Interviewer: The target is a WXG100 family type VII secretion target from Clostridium: MAKLKIDLNQLQQTALNYQQSIDEFTVMKKNLLNVIKDLEASGWVSGASTQYFSKFKDTWTPNMQMHIDILTHLKSCLTEAKTDYDDLYTDIPNLGSDL

The starting minibinder is: SKEEEVEDAIEEVDDVIDKLENEELDDEEELALLFEAFDLSSDLLLKFKAAAEVDPVSIVYKLNGKIKDTFKRLDKVGIRIAKKMQ

Predicted structure:
Amino acid sequence: MAKLKIDLNQLQQTALNYQQSIDEFTVMKKNLLNVIKDLEASGWVSGASTQYFSKFKDTWTPNMQMHIDILTHLKSCLTEAKTDYDDLYTDIPNLGSDL
Amino acid sequence: SKEEEVEDAIEEVDDVIDKLENEELDDEEELALLFEAFDLSSDLLLKFKAAAEVDPVSIVYKLNGKIKDTFKRLDKVGIRIAKKMQ
Repeated sequence: MAKLKIDLNQLQQTALNYQQSIDEFTVMKKNLLNVIKDLEASGWVSGASTQYFSKFKDTWTPNMQMHIDILTHLKSCLTEAKTDYDDLYTDIPNLGSDL
Repeated sequence: SKEEEVEDAIEEVDDVIDKLENEELDDEEELALLFEAFDLSSDLLLKFKAAAEVDPVSIVYKLNGKIKDTFKRLDKVGIRIAKKMQ
């Protein structure tokens, strides 16, 4: 199993890269949903096209959100790992100070 | 492998987007391809999720950038087509 081997600066940079991707996918999700809404409003809609719009509402939109949620979860894991390491590292120098 | 399945799915979406970007299409053909690109992109995201469940750090590292690039192209062509139909 592969383990993440990153120094603290690499962890921070990777988390920022995930945040950039989260932001970009969030914008693209909104834009493409508006594309679908605009096509529906433009009069392209017929009885046959209703199934296309239902499919996007039921599958594409949740799948896009799932992708964003995966990235968000992984970013949170990286951020928590960096915070835990920083806390431990700070505490280790002070543990010996009373001795 | 699940990584290969994701890569193949990326290629399928990119191939449809290539047609939307480069071919002369009538409005019905263009809309049909746009909806096909949406369908294939939905399948891509499911395959990515399945691969990420096995090895999330490696899969995101290798493939998220490619998926983002594919969706940026889809975003651009989708906006263009929606504006044209108005």

Designer: Every structure here, and every gain, loss or tie, is a computational estimate rather than a measurement.

Interviewer: What does L31W do? Binder L31, in helix 2, rests against target L39 and W44.

Designer: Predicted affinity is essentially unchanged, so the parent sequence stays. Tryptophan keeps W44 but loses L39, suggesting the extra bulk fits without adding anything.

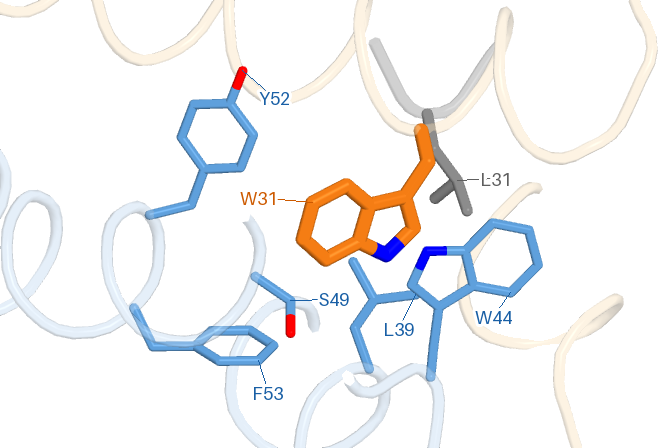
L31W near target L39 and W44, with the old side chain gray, the new one orange and target residues blue. In every panel, a dashed line is a polar contact in that particular model; some don't hold up in repeat predictions, and the text doesn't count them.

Interviewer: And L45A? That helix 2 leucine meets target N63, M64 and H67.

Designer: It is computed to be strongly unfavorable. Alanine reaches only N63, probably leaving a hollow beside M64 and H67. Binder K68 also loses its hydrogen bond to target S21.

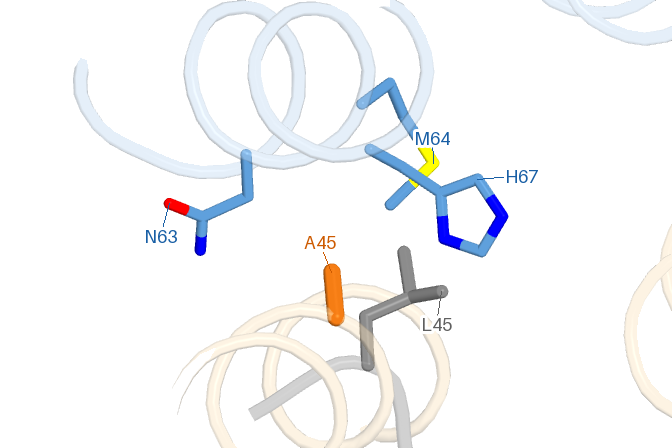
L45A with target N63, M64 and H67.

Interviewer: In binder helix 3, L74 touches target L32. What about L74M?

Designer: Predicted affinity rises, and this variant becomes the parent sequence. Methionine still touches L32, while binder A52 gains contact with target I70, and binder V60 with target L71. Perhaps the flexible, unbranched side chain lets the helices settle more snugly.

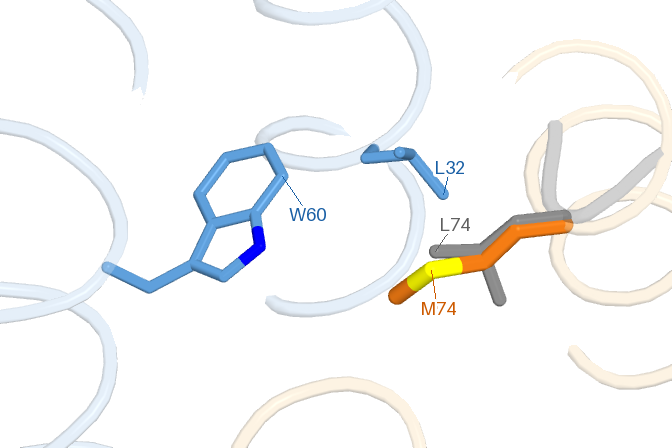
L74M with target L32 and W60.

Interviewer: Next is N64S. Binder N64, in helix 3, hydrogen-bonds to target H67 and leans on L71.

Designer: By the model, this variant is less likely to bind. Serine loses the hydrogen bond and only grazes L71, so it seems too short for either job. A new hydrogen bond from binder Q86 to target D38 doesn't compensate.

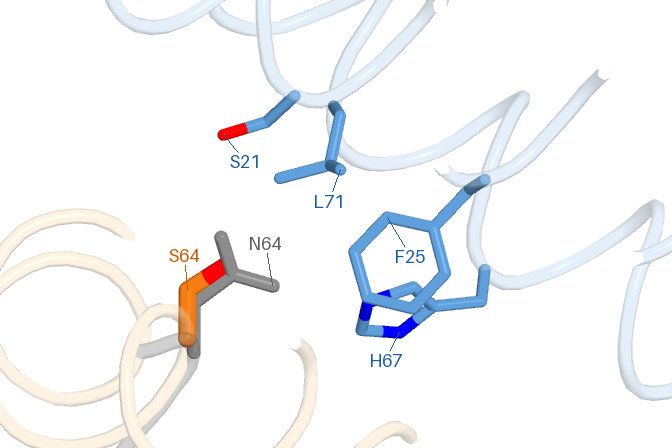
N64S with target S21, F25, H67 and L71.

Interviewer: Binder L34, in helix 2, only brushes target V35 and L39. How does L34W fare?

Designer: Predicted affinity falls sharply. Tryptophan presses against V35, I36 and L39, but binder L31, A52 and M74 lose their contacts with target L39, I70 and L32, respectively. The large ring may win its own contacts by displacing others.

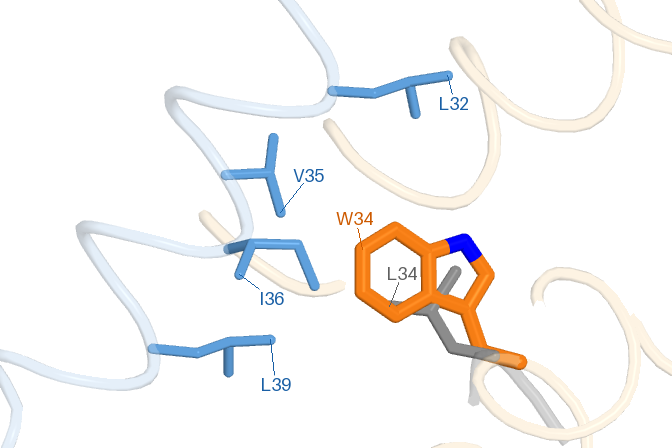
L34W with target L32, V35, I36 and L39.

Interviewer: What about P56G? That proline, in binder helix 3, lies against target L74.

Designer: It is computed to be unfavorable. Glycine makes no lasting target contact, binder F48 and A52 leave target I70, and binder N64 loses its bond to target H67. Proline probably supplies both a nonpolar surface and a stiff backbone.

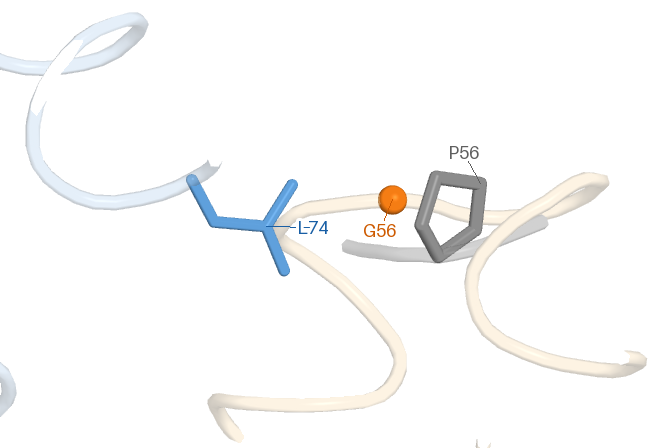
P56G with target L74.

Interviewer: Binder F71, in helix 3, sits among target F25, M28, W60 and M64. What happens with F71Y?

Designer: The model sees no real change, so phenylalanine stays. Tyrosine keeps those partners, adds L32 and hydrogen-bonds to W60. The cost of burying a hydroxyl may cancel what the bond earns.

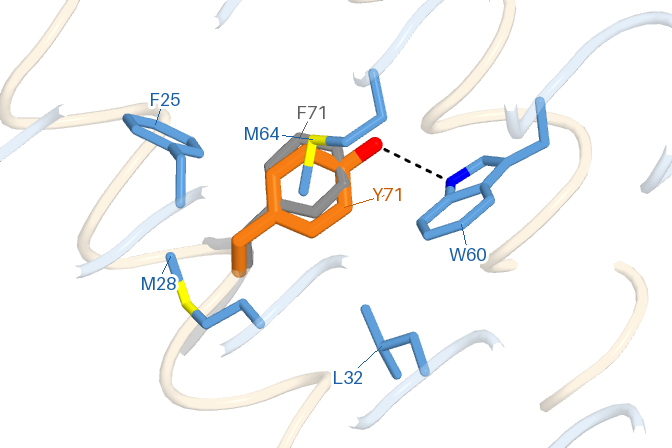
F71Y with target F25, M28, L32, W60 and M64.

Interviewer: Back to binder L45, against target N63, M64 and H67. What does L45V do?

Designer: Predicted affinity falls. Valine holds N63 and H67 but misses M64, and binder F71 loses target W60. Alanine misses M64 too, so leucine's reach seems to matter. Valine also suits helices less well.

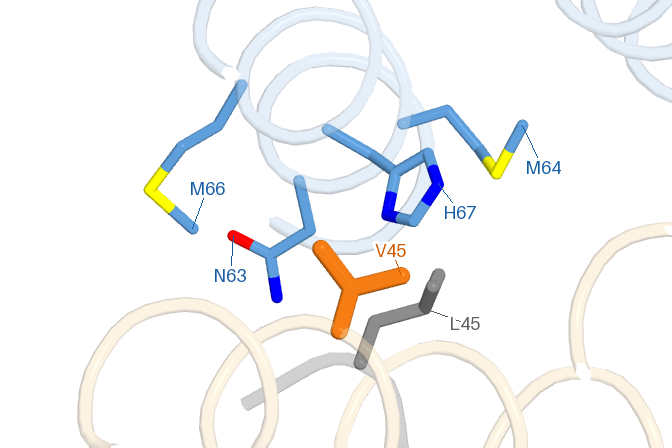
L45V with target N63, M64, M66 and H67.

Interviewer: And I67E? Binder I67, in helix 3, contacts target F25 and H67.

Designer: That variant is far less likely to bind, by the model. It yields no reliable arrangement of the complex, so its contacts can't be read. Burying a charge against F25 is a plausible cause.

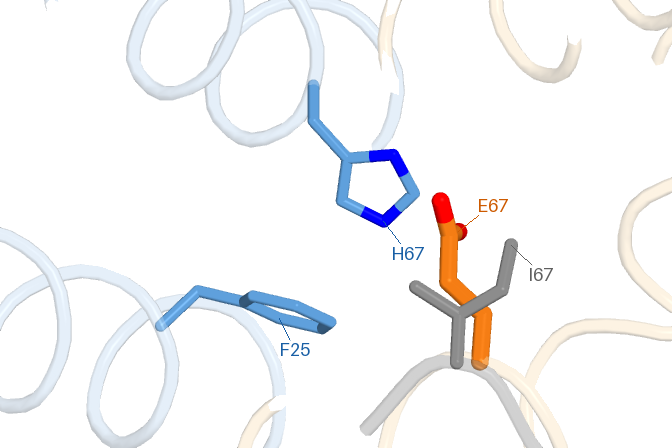
I67E laid onto the parent sequence's pose, with target F25 and H67.

Interviewer: Its neighbor, K68, hydrogen-bonds to target S21, forms a salt bridge with E24, and lies along E24 and F25. What about K68N?

Designer: The mutation is computed to be very unfavorable. Asparagine touches F25 and hydrogen-bonds to E24, but the salt bridge and the S21 bond disappear. A short, neutral amide apparently can't replace lysine's reach and charge.

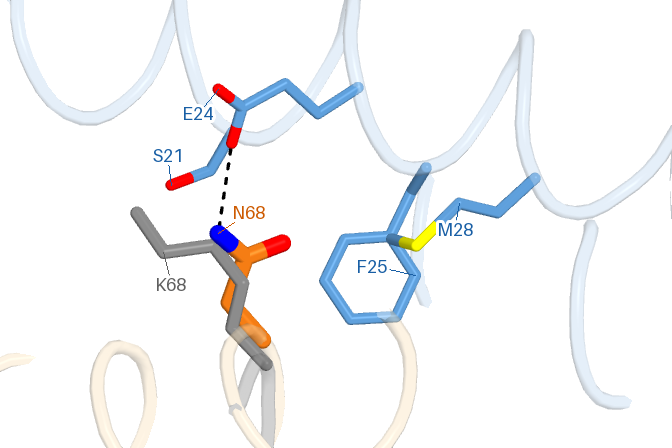
K68N with target S21, E24, F25 and M28.

Interviewer: Binder A52, in helix 2, touches target I70. How does A52G do?

Designer: Predicted affinity drops steeply, and the model can't place the binder with confidence. Glycine removes the methyl group and tends to loosen helices, and either might be responsible.

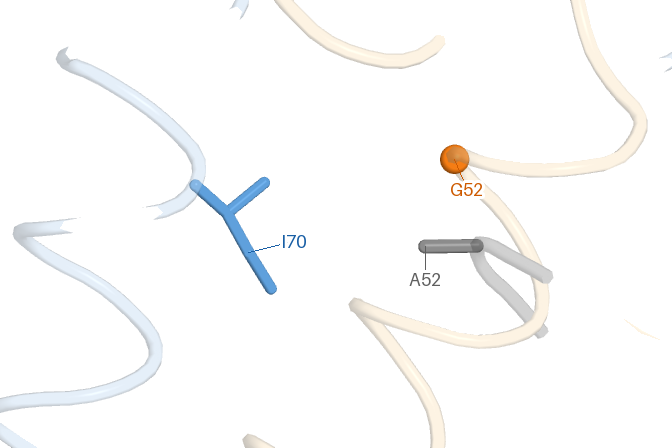
A52G with target I70.

Interviewer: And A52V, at that same contact with target I70?

Designer: It is computed to be favorable and joins L74M in the parent sequence. The contacts don't explain why: valine only skims I70, binder F48 loses I70, and binder V60 loses target L74. Better packing within the binder is one guess.

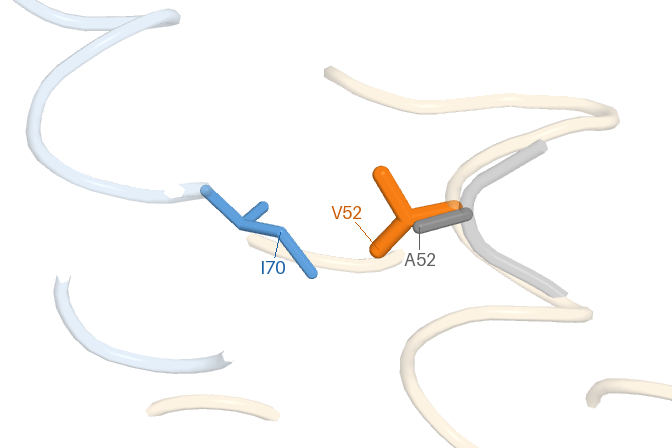
A52V with target I70.

Interviewer: Binder G78, in helix 3, makes only glancing contact with target V35. What does G78A do?

Designer: By the model, it is much less likely to bind. Alanine meets V35 more fully, but binder F35 loses target I36, and binder K68 loses its bond to target S21. Even a methyl group may wedge the helices apart here.

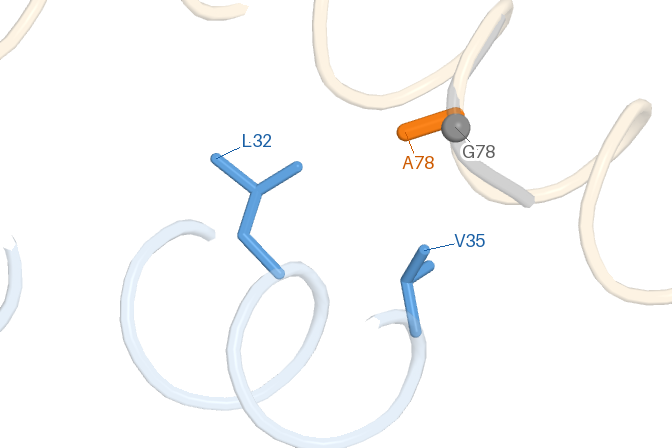
G78A with target L32 and V35.

Interviewer: What about K68V, replacing the binder lysine that engages target S21, E24 and F25?

Designer: There is a large fall in predicted affinity. Valine retains only F25. Like asparagine, it gives up the salt bridge and the S21 bond, which suggests that touching F25 is not enough.

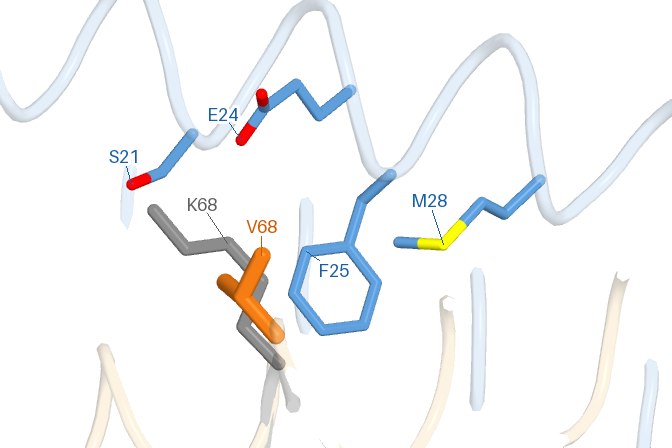
K68V with target S21, E24, F25 and M28.

Interviewer: Next is L34M, at the binder leucine lightly touching target V35 and L39.

Designer: It is computed to be highly unfavorable. Methionine contacts target Y52 instead, while binder L31, F35 and I79 lose target W44, F53 and N31, respectively. Both replacements disturb surrounding contacts, so leucine's shape may help seat this region.

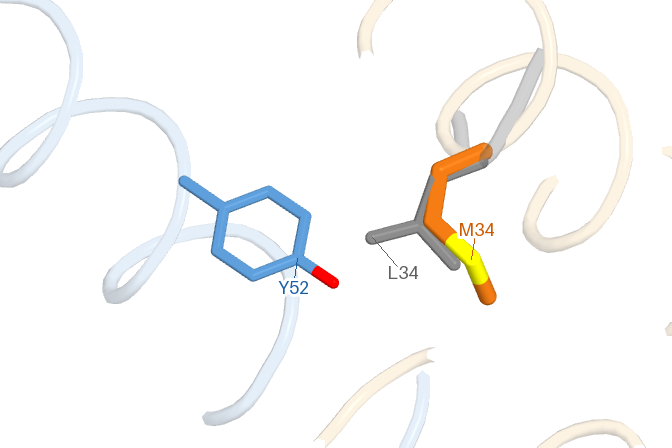
L34M with target Y52, the earlier binder laid onto the new pose.

Interviewer: Binder M74 sits against target L32. How does M74F compare?

Designer: Predicted affinity holds about level, and methionine stays. Phenylalanine also contacts L32. Binder F35 gains target F56 and binder V60 regains target L74, but binder F71 loses target W60. The position seems to accommodate a ring as well as a flexible chain.

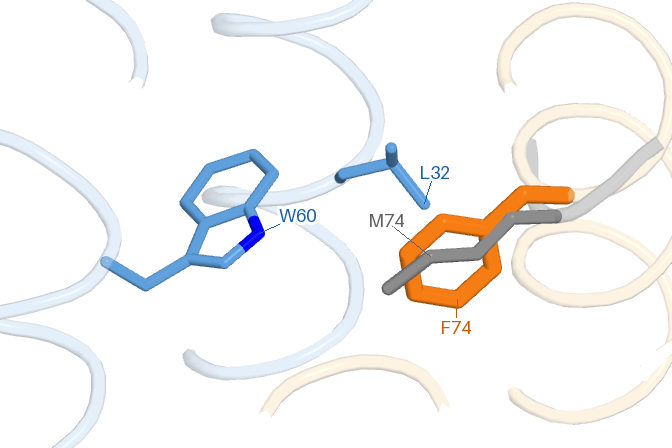
M74F with target L32 and W60.

Interviewer: And K49H? That lysine, in binder helix 2, lies across target M66 and I70.

Designer: It is computed to be roughly neutral and isn't kept. Histidine retains both, adds N63 and H67, and hydrogen-bonds to the H67 backbone. However, binder I67 loses target H67 and binder F35 loses target I36, possibly offsetting the gains.

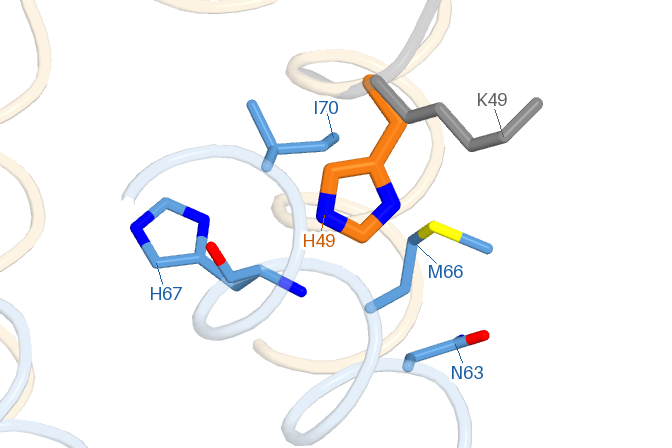
K49H with target N63, M66, H67 and I70.

Interviewer: Binder I79, in helix 3, rests on target N31. What does I79E do?

Designer: Predicted affinity falls a long way. Glutamate leaves N31 and scarcely reaches target V35. A charged group probably prefers water to the surface that isoleucine covered.

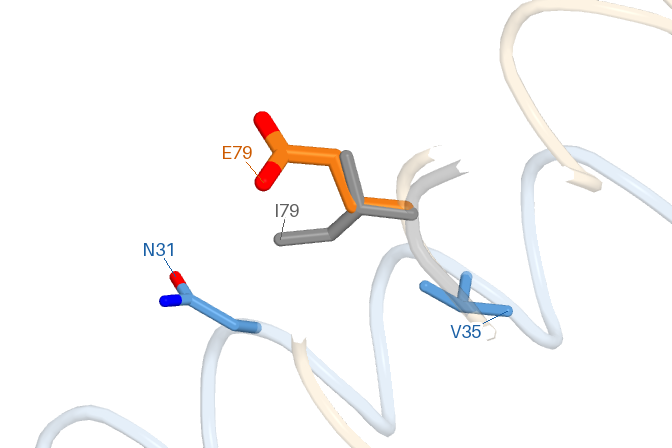
I79E with target N31 and V35.

Interviewer: Which design comes out best overall?

Designer: A52V/L74M, which the model finds far more likely to bind than the start, with a confidently predicted interface: SKEEEVEDAIEEVDDVIDKLENEELDDEEELALLFEAFDLSSDLLLKFKAAVEVDPVSIVYKLNGKIKDTFKRMDKVGIRIAKKMQ

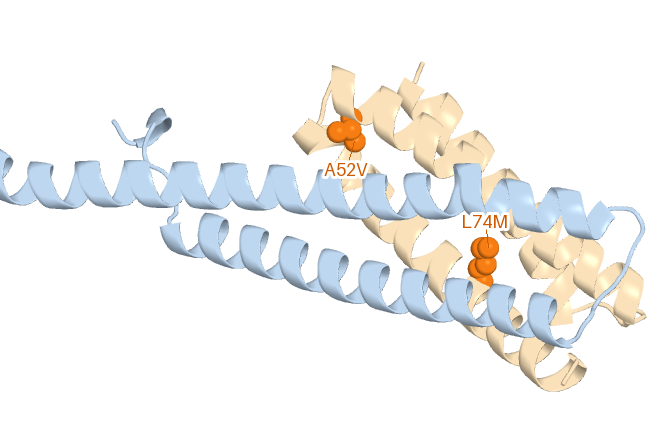
The final complex, with the target pale blue, the binder pale orange and the A52V/L74M side chains as orange spheres.

Interviewer: So what does this target want from a binder?

Designer: The predictions favor two helices laying nonpolar side chains along its helical face. Binder F35 and F38 cover the aromatic patch around target W44, Y52, F53, F56 and W60, though neither was varied. Binder L45 needs the reach to meet target M64, while I67 and an aromatic residue at 71 cover target F25. Methionine or phenylalanine suits binder 74, and valine suits 52.

Among the binder's polar residues, the model favors a long, positive K68 facing target S21 and E24, and N64 reaching target H67. It also favors keeping binder L34, P56 and G78, and avoiding glutamate at 67 or 79 and glycine at 52. Extra contacts at binder 34, 49, 71 and 78 bring no predicted gain, so judge each mutation by its effect on the whole interface.